Reading the interface of a minibinder for FlgC

A tyrosine sits on a helix of FlgC, a rod protein of the bacterial flagellar basal body, offering both an aromatic ring and a hydroxyl group. The mostly helical site around it is the target for a 66-residue minibinder.

The target sequence: MFNTIDVLASGLSAARTRVNVLASNIANAETTSTPEGGPYKRRDVVQVATSASSTFSSTLDRLSLYRPSIQAVIADQSEPRKLYQPGHPDADKEGYVAYPNINIVSTMTDLMSASRLYQANVTALESARRMEQEAIRLSQRF

The starting binder: QDFDFSEEKFSSLTLDQAERGARLLTLAIRQASSAEDPDEDIIALLRAILGGLRRAVRRKRREEDQ

Computed backbone of the complex, before any changes:
Amino acid sequence: MFNTIDVLASGLSAARTRVNVLASNIANAETTSTPEGGPYKRRDVVQVATSASSTFSSTLDRLSLYRPSIQAVIADQSEPRKLYQPGHPDADKEGYVAYPNINIVSTMTDLMSASRLYQANVTALESARRMEQEAIRLSQRF
Amino acid sequence: QDFDFSEEKFSSLTLDQAERGARLLTLAIRQASSAEDPDEDIIALLRAILGGLRRAVRRKRREEDQ
Repeated sequence: MFNTIDVLASGLSAARTRVNVLASNIANAETTSTPEGGPYKRRDVVQVATSASSTFSSTLDRLSLYRPSIQAVIADQSEPRKLYQPGHPDADKEGYVAYPNINIVSTMTDLMSASRLYQANVTALESARRMEQEAIRLSQRF
Repeated sequence: QDFDFSEEKFSSLTLDQAERGARLLTLAIRQASSAEDPDEDIIALLRAILGGLRRAVRRKRREEDQ
């Protein structure tokens, strides 16, 4: 049978990662100093779109393409926000502090969407597991 | 995860945005908690965010009463 449970488990893992990344961005929205230097860089979850489909040779190759998994968590490269706060410990010599480029409104909206998707994947996985157990039970009767 | 969601994280939200967010998070937590096999780590994370957001709502309401 197709690797339906593996596909759903991969999607669930991807959705869980997205929820955690968005939560981390919220928690660090005002972090102006990091060990790497400078403000916290917003993390984005990207799904890597592969174009390896031109060489399909088996059913397993096709099943791999139904796996929309998160393949990278990347740091945002856009310019940070600068605010004039000359008394701030992280202010530059002109009095400006660099803040993460994080929009809380949009990040909260994305978090709620990600949590809904996560729950949909949980429901789908639970259903797939019940179907798999029934198939195993039927095969053992012969 | 023990993320810090102090109310200052939500200072840029309007009161209306914060109240809507708290309502939606409450519904999301209720839905996640009713699953057959609830993910306690996700639920705990959403509850931590909701806690900070609710404190921000209370602060913003006091500021509007000034």

Every structure and binding outcome here comes from computation, and none is measured. Each round mutates the current lead, initially the starting binder. Residues spelled out in full belong to the binder, and three-letter names such as Tyr118 belong to the target.

The binder's glutamine 17 rests against target Val105, alanine 35 grazes Gln119, and isoleucine 49 grazes Ala23 and Leu111. Does changing glutamine 17 to tyrosine, alanine 35 to arginine and isoleucine 49 to tyrosine make the binder stickier? No, it is predicted to be far less sticky. No reliable pose emerges. Three larger side chains may crowd the interface, but none can be blamed alone.

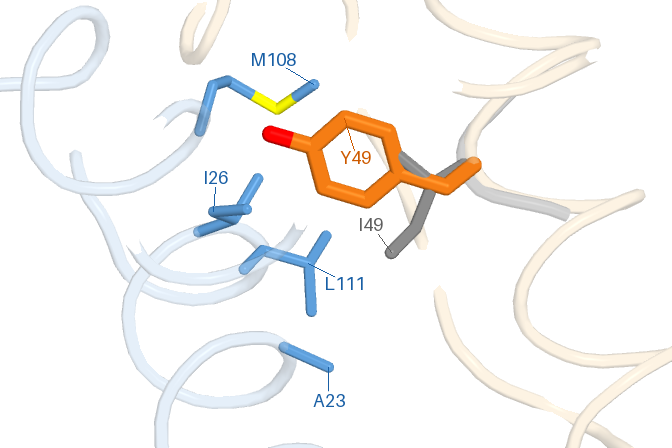
Isoleucine 49 to tyrosine, overlaid on the starting pose near Ala23, Ile26, Met108 and Leu111, with the old side chain gray, the new orange and target residues blue. Here and below, any dashes link polar atoms that lie close in one sampled model; the text counts only contacts that most of the models share.

Aspartate 4 just reaches Ala27, and glutamine 17 still meets Val105. What is the effect of aspartate 4 to isoleucine with glutamine 17 to leucine? It is unfavourable: predicted binding suffers greatly. The binder cannot be placed with confidence, so contacts offer no explanation.

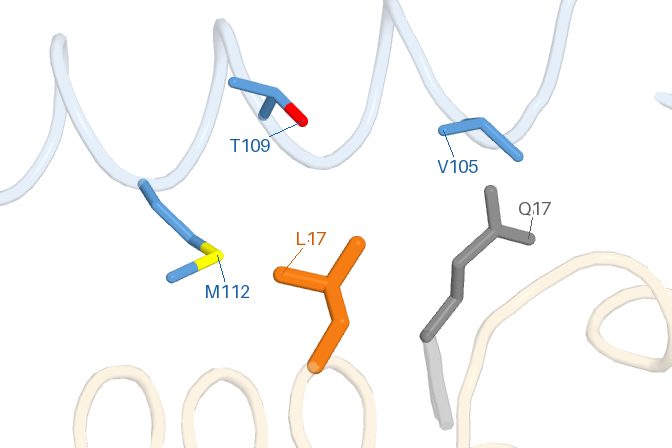
Glutamine 17 to leucine, near target Val105, Thr109 and Met112.

Glutamine 1 and arginine 20 have no lasting target contact, while aspartate 4 brushes Ala27. Would you expect glutamine 1 to serine, aspartate 4 to histidine and arginine 20 to phenylalanine to loosen the hold? No, the modelled hold tightens, and this becomes the current lead. Phenylalanine 20 lies against Val105, positions 1 and 4 make no steady contact, and phenylalanine 3 leaves Ala27. A ring covering nonpolar valine plausibly helps, though this round does not isolate it.

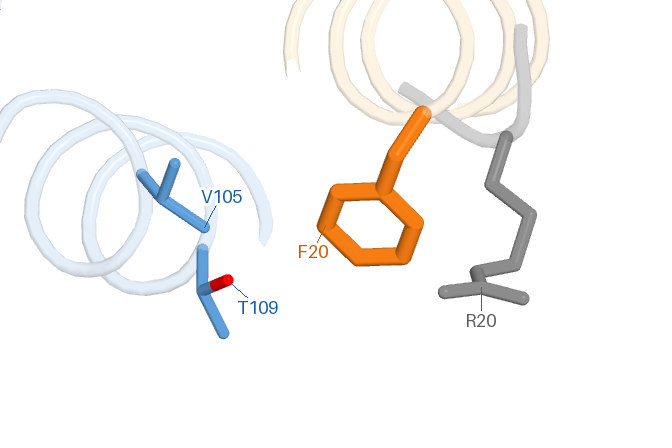
Arginine 20 to phenylalanine, near target Val105 and Thr109.

Glutamine 17 and phenylalanine 20 now share Val105, and aspartate 41 forms a salt bridge with Arg16. If you can afford only improvements, does a variant with glutamine 17 to glutamate, phenylalanine 20 to arginine and aspartate 41 to phenylalanine qualify? It doesn't; predicted binding falls sharply. Glutamate 17 keeps Val105, arginine 20 loses it, and phenylalanine 41 only skims Arg16 and Asn20. Glutamate 36 also loses its salt bridge to Arg130. Trading a ring for charges around Val105 may contribute.

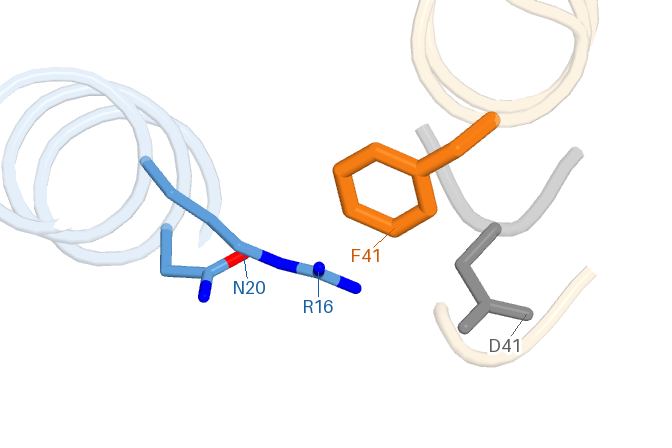
Aspartate 41 to phenylalanine, near target Arg16 and Asn20.

Aspartates 39 and 41 both pair with Arg16, and the former also leans on Tyr118 and hydrogen bonds to it. Does aspartate 39 to isoleucine with aspartate 41 to leucine raise binding? It doesn't; computed binding drops steeply, with no trustworthy pose. One possible cost is that isoleucine's side chain cannot hydrogen bond to Tyr118.

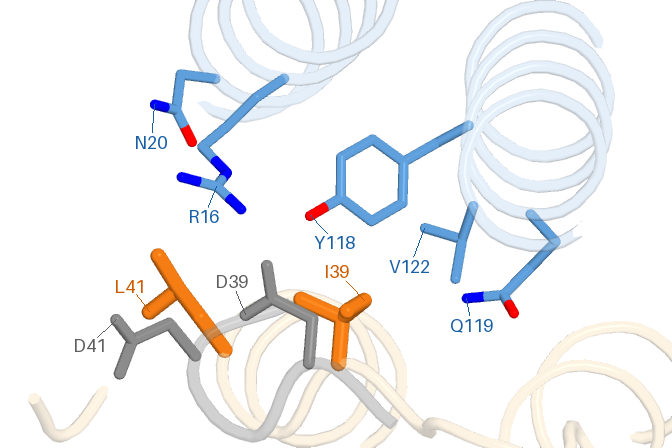
Aspartate 39 to isoleucine and aspartate 41 to leucine, near target Arg16, Tyr118 and Val122.

Lysine 9 touches Ala27 and hydrogen bonds to its backbone, serine 11 grazes Glu30, and isoleucine 49 skims Ala23, Ile26 and Leu111. Do lysine 9 to glutamine, serine 11 to aspartate and isoleucine 49 to phenylalanine make the binder stickier? No, it is modelled as much less sticky, and its placement is uncertain. Repulsion from Glu30 or crowding at position 49 could be responsible.

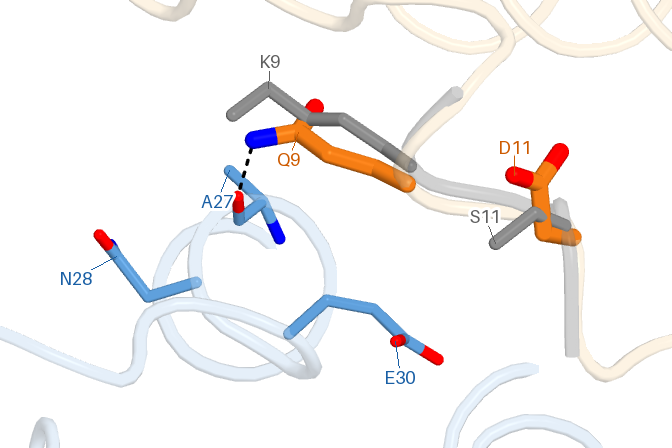
Lysine 9 to glutamine and serine 11 to aspartate, near target Ala27, Asn28 and Glu30.

Serine 1, at the binder's tip, has no steady partner. How would you characterise serine 1 to glutamine? It is neutral: predicted binding is essentially unaltered, and the lead keeps serine. Glutamine finds no partner either, which probably explains the indifference.

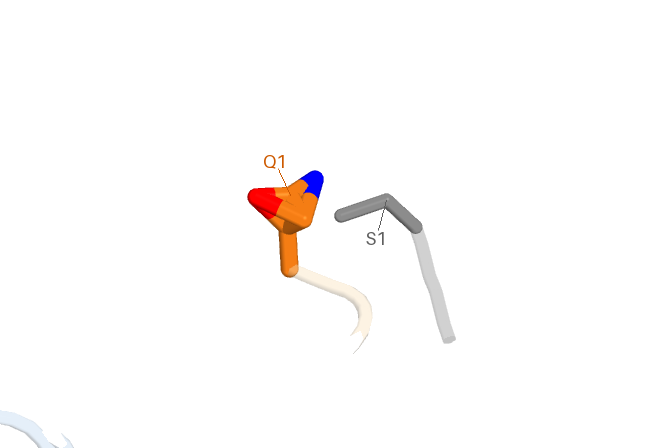
Serine 1 to glutamine, with no target residue close enough to draw.

In the binder's second helix, aspartate 41 pairs with Arg16 and leucine 45 sits against Ala23. Would aspartate 41 to arginine with leucine 45 to isoleucine loosen the hold? No, the computed hold is about the same, and the lead stays. Arginine 41 has no stable contact, and isoleucine 45 only brushes Val19, Asn20 and Ala23. The salt bridge from position 41 therefore seems dispensable.

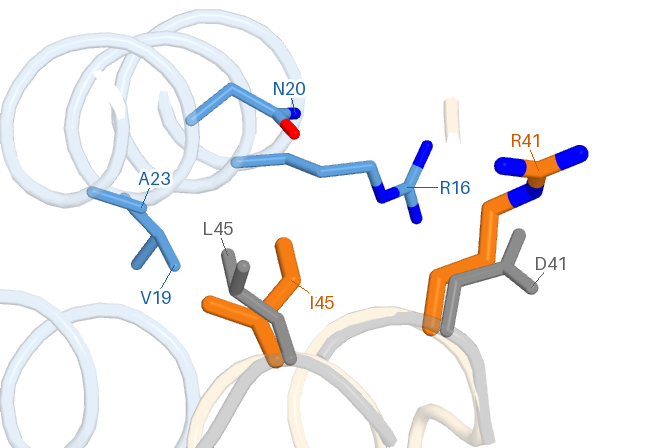
Leucine 45 to isoleucine and aspartate 41 to arginine, near target Arg16, Val19, Asn20 and Ala23.

Aspartate 41 thus remains paired with Arg16. Does aspartate 41 to phenylalanine, alone, earn a place in a budget for improvements? It does; predicted binding goes up, giving a new lead. The ring nestles against Arg16, Val19 and Tyr118. Aspartate 39 gives up its bridge to Arg16, while aspartate 37 gains a backbone hydrogen bond with Gln119, contact with Glu126 and a bridge to Arg130. The ring probably buries nonpolar surface and resettles the neighbouring loop. Its poor showing in the fourth round likely reflects its companions there.

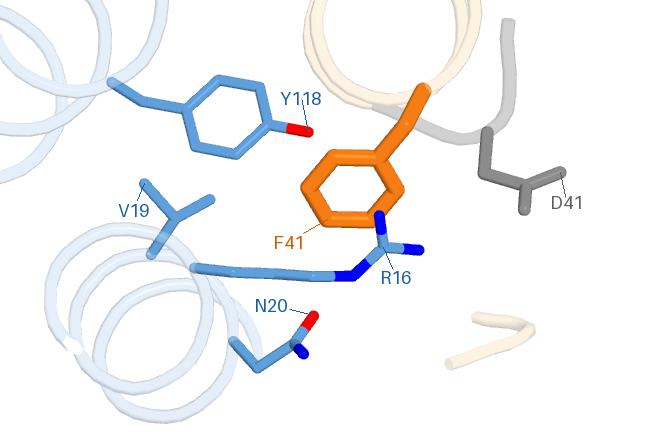
Aspartate 41 to phenylalanine, near target Arg16, Val19, Asn20 and Tyr118.

Lysine 9 holds Ala27, and isoleucine 42 fits among Val19, Ser115 and Tyr118. Does lysine 9 to tyrosine with isoleucine 42 to phenylalanine raise binding? It doesn't; expected binding is far lower, without a dependable pose. The space at position 42 may be too narrow for a ring, though the loss of lysine could also matter.

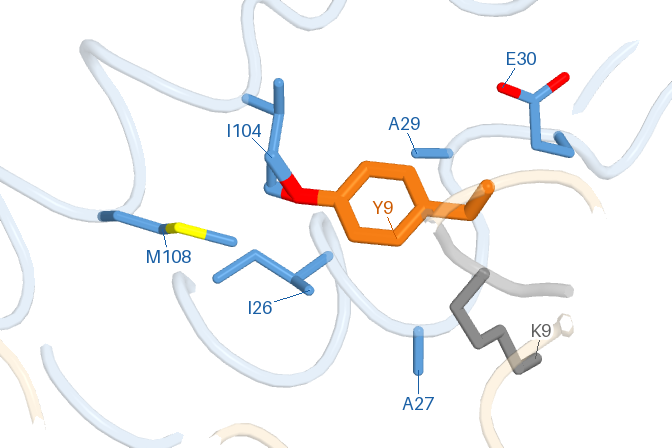
Lysine 9 to tyrosine, near target Ile26, Ala27, Glu30 and Ile104.

Alanine 28 lightly touches Met112 and Ser115, proline 38 grazes Gln119, and phenylalanine 41 covers Arg16, Val19 and Tyr118. Is the binder stickier with alanine 28 to threonine, proline 38 to alanine and phenylalanine 41 to asparagine? No, it is predicted to be far less sticky, and no clear pose forms. Losing the ring's packing and the proline's stiffness are both plausible causes.

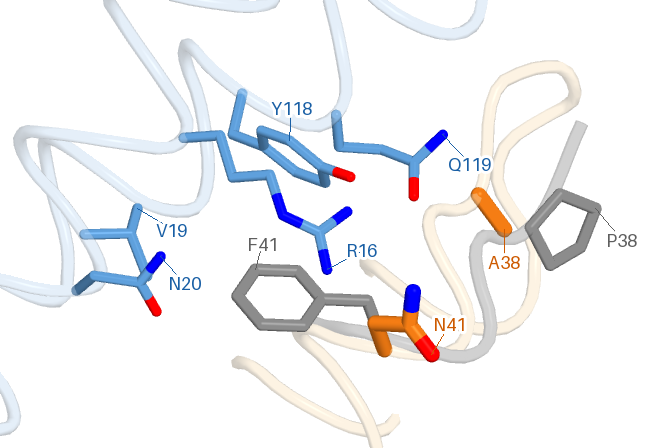
Phenylalanine 41 to asparagine and proline 38 to alanine, overlaid on the lead's pose near target Arg16, Val19, Tyr118 and Gln119.

Phenylalanine 3 lies on Ala23 and Ser24, isoleucine 42 on Val19, Ser115 and Tyr118, and leucine 46 on Leu111 and Ser115. What follows from phenylalanine 3 to alanine, isoleucine 42 to tyrosine and leucine 46 to isoleucine? The effect is unfavourable: modelled binding suffers badly, leaving the pose unresolved. Reshaping three packing residues together probably spoils the fit.

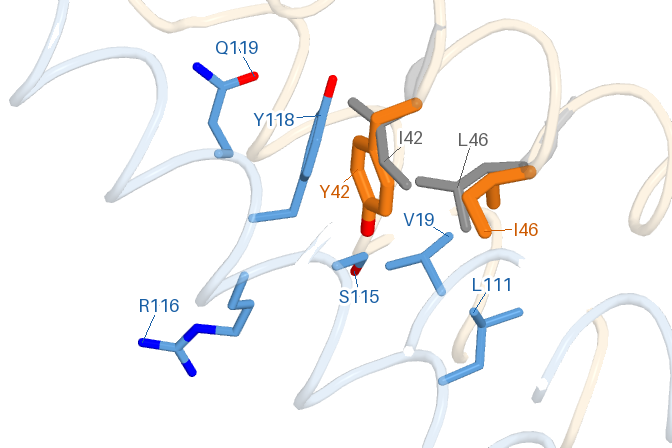
Isoleucine 42 to tyrosine and leucine 46 to isoleucine, overlaid on the lead's pose near target Val19, Leu111, Ser115 and Tyr118.

Serine 12 hydrogen bonds with Glu30, leucine 13 meets Ile104, and proline 38 brushes Gln119. Would you expect serine 12 to tyrosine, leucine 13 to tryptophan and proline 38 to leucine to loosen the hold? Yes, the predicted hold loosens greatly. With no secure pose, we can only suspect that these loops lack room for the added bulk.

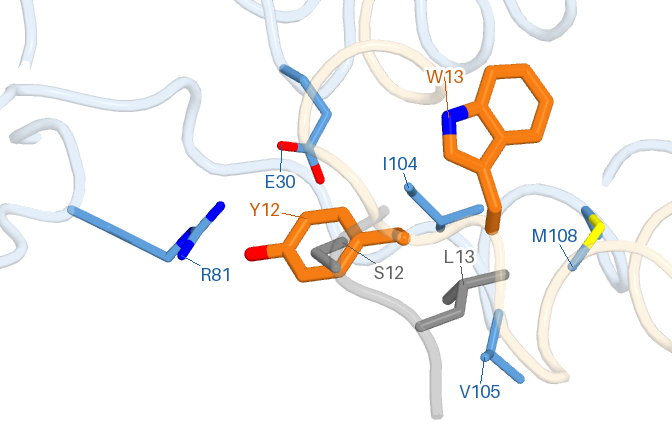
Leucine 13 to tryptophan and serine 12 to tyrosine, overlaid on the lead's pose near target Glu30, Ile104 and Val105.

Isoleucine 42 still contacts Val19, Ser115 and Tyr118. Does isoleucine 42 to leucine qualify as an improvement worth paying for? It doesn't; computed binding goes down sharply. Leucine keeps Ser115 and Tyr118 but misses Val19, while aspartate 39 loses Val122 and leucine 46 loses Ser115. The two side chains are isomers, so the position of the branch appears to decide the fit.

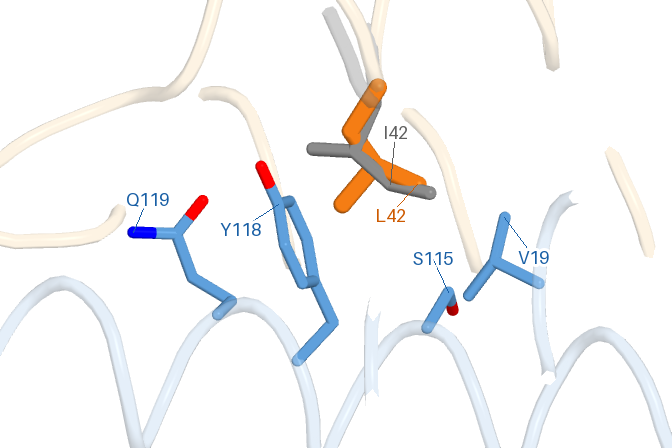
Isoleucine 42 to leucine, near target Val19, Ser115, Tyr118 and Gln119.

Leucine 24, in the binder's first helix, presses on Met112, and glutamate 36 pairs with Arg130. Does leucine 24 to arginine with glutamate 36 to asparagine raise binding? It doesn't; predicted binding is much lower, with no convincing placement. A charge facing oily methionine and the removal of a charge pair could each hurt.

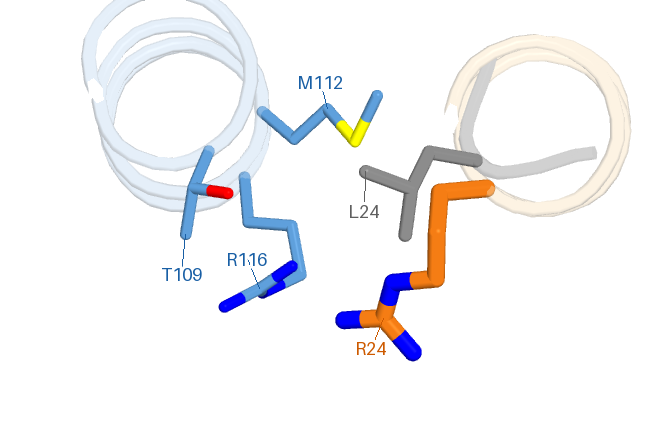
Leucine 24 to arginine, near target Thr109, Met112 and Arg116.

Phenylalanine 10 spans Ile26 and Ile104. Aspartate 39 hydrogen bonds to Tyr118, lies against it and Val122, and makes a backbone hydrogen bond with Gln119. Do phenylalanine 10 to serine and aspartate 39 to methionine make the binder stickier? No, it is modelled as far less sticky and cannot be positioned reliably. The pair likely sacrifices both a nonpolar anchor and a polar one.

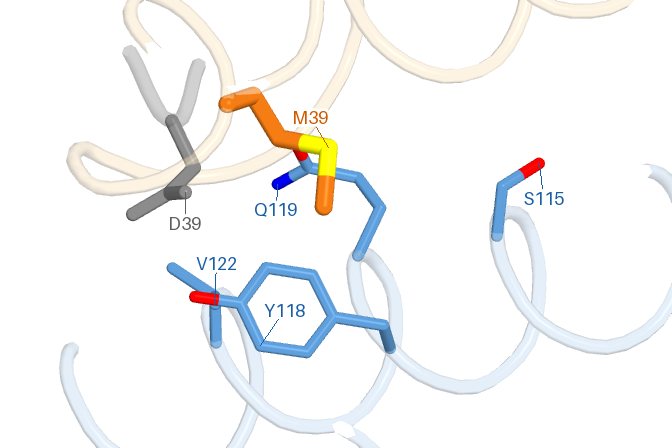
Aspartate 39 to methionine, overlaid on the lead's pose near target Ser115, Tyr118, Gln119 and Val122.

Glutamate 8 scarcely reaches Glu30, and leucine 25 has no persistent target contact. How would you characterise glutamate 8 to methionine with leucine 25 to threonine? It is unfavourable: predicted binding suffers heavily, and the pose is uncertain. The contacts do not explain this, though threonine might unsettle the first helix.

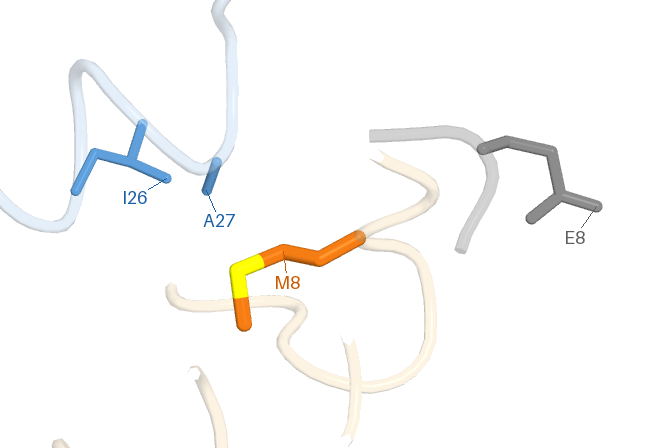
Glutamate 8 to methionine, overlaid on the lead's pose near target Ile26 and Ala27.

Neither serine 1 nor histidine 4 steadily touches the target. Would serine 1 to glutamine with histidine 4 to aspartate loosen the hold? No, the computed hold tightens, and both mutations are kept. Glutamine 1 stays free and aspartate 4 grazes Ala27. Elsewhere, leucine 25 gains Met108 and glutamate 36 gains Thr123, while lysine 9 stops packing against Ala27. Since the position 1 mutation is neutral alone in an earlier lead, aspartate 4 is the likelier cause, perhaps indirectly.

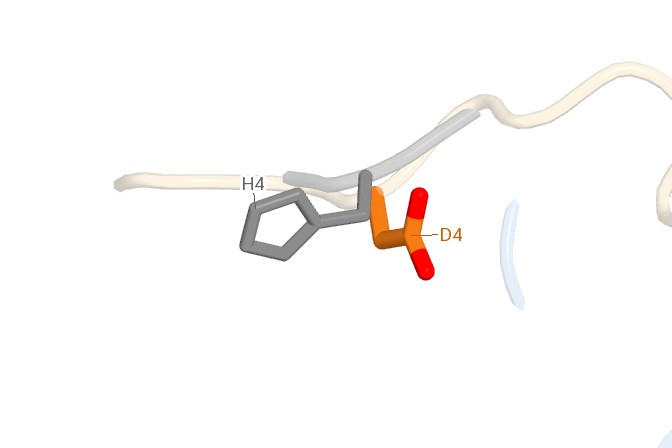
Histidine 4 to aspartate, with no target residue close enough to draw.

This variant is the best of the series: QDFDFSEEKFSSLTLDQAEFGARLLTLAIRQASSAEDPDEFIIALLRAILGGLRRAVRRKRREEDQ

It is predicted to bind far better than the start, with a confidently modelled interface. Only two differences remain: arginine 20 to phenylalanine and aspartate 41 to phenylalanine.

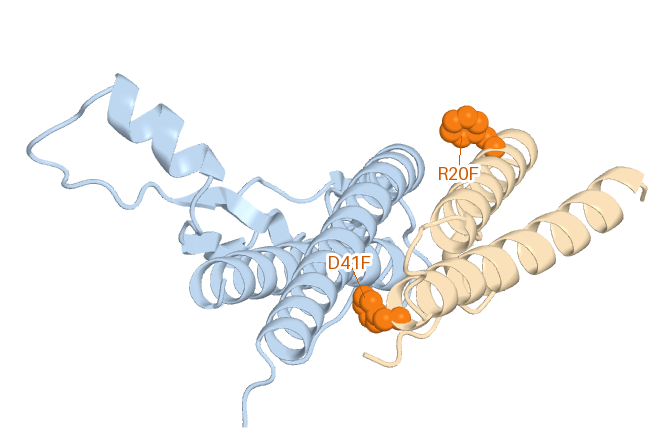
The whole final complex, with the target pale blue, the binder pale orange and side chains that differ from the start as orange spheres.

The predictions favour a binder with phenylalanine 20 on target Val105, phenylalanine 41 against Arg16, Val19 and Tyr118, and isoleucine 42 among Val19, Ser115 and Tyr118. Single mutations support the choices at 41 and 42, while the other interface preferences rest on contacts and combined mutations. Phenylalanines 3, 5 and 10 cover the helix from Asn20 to Ala27, joined by leucine 45, and leucines 13, 24, 25, 27, 46 and 53 line the stretch from Ile104 to Ser115.

Around that nonpolar core, the models favour polar loop residues: lysine 9 for the Ala27 backbone, serines 11 and 12 for Glu30, acids at 36 and 37 for Arg130, and aspartate 39 for Tyr118. They argue against replacing isoleucine 42, even with leucine. More tentatively, they discourage rings at 49, bulk at 12 and 13, charge at 20 or 24, nonpolar side chains at 39, and replacing glutamine 17.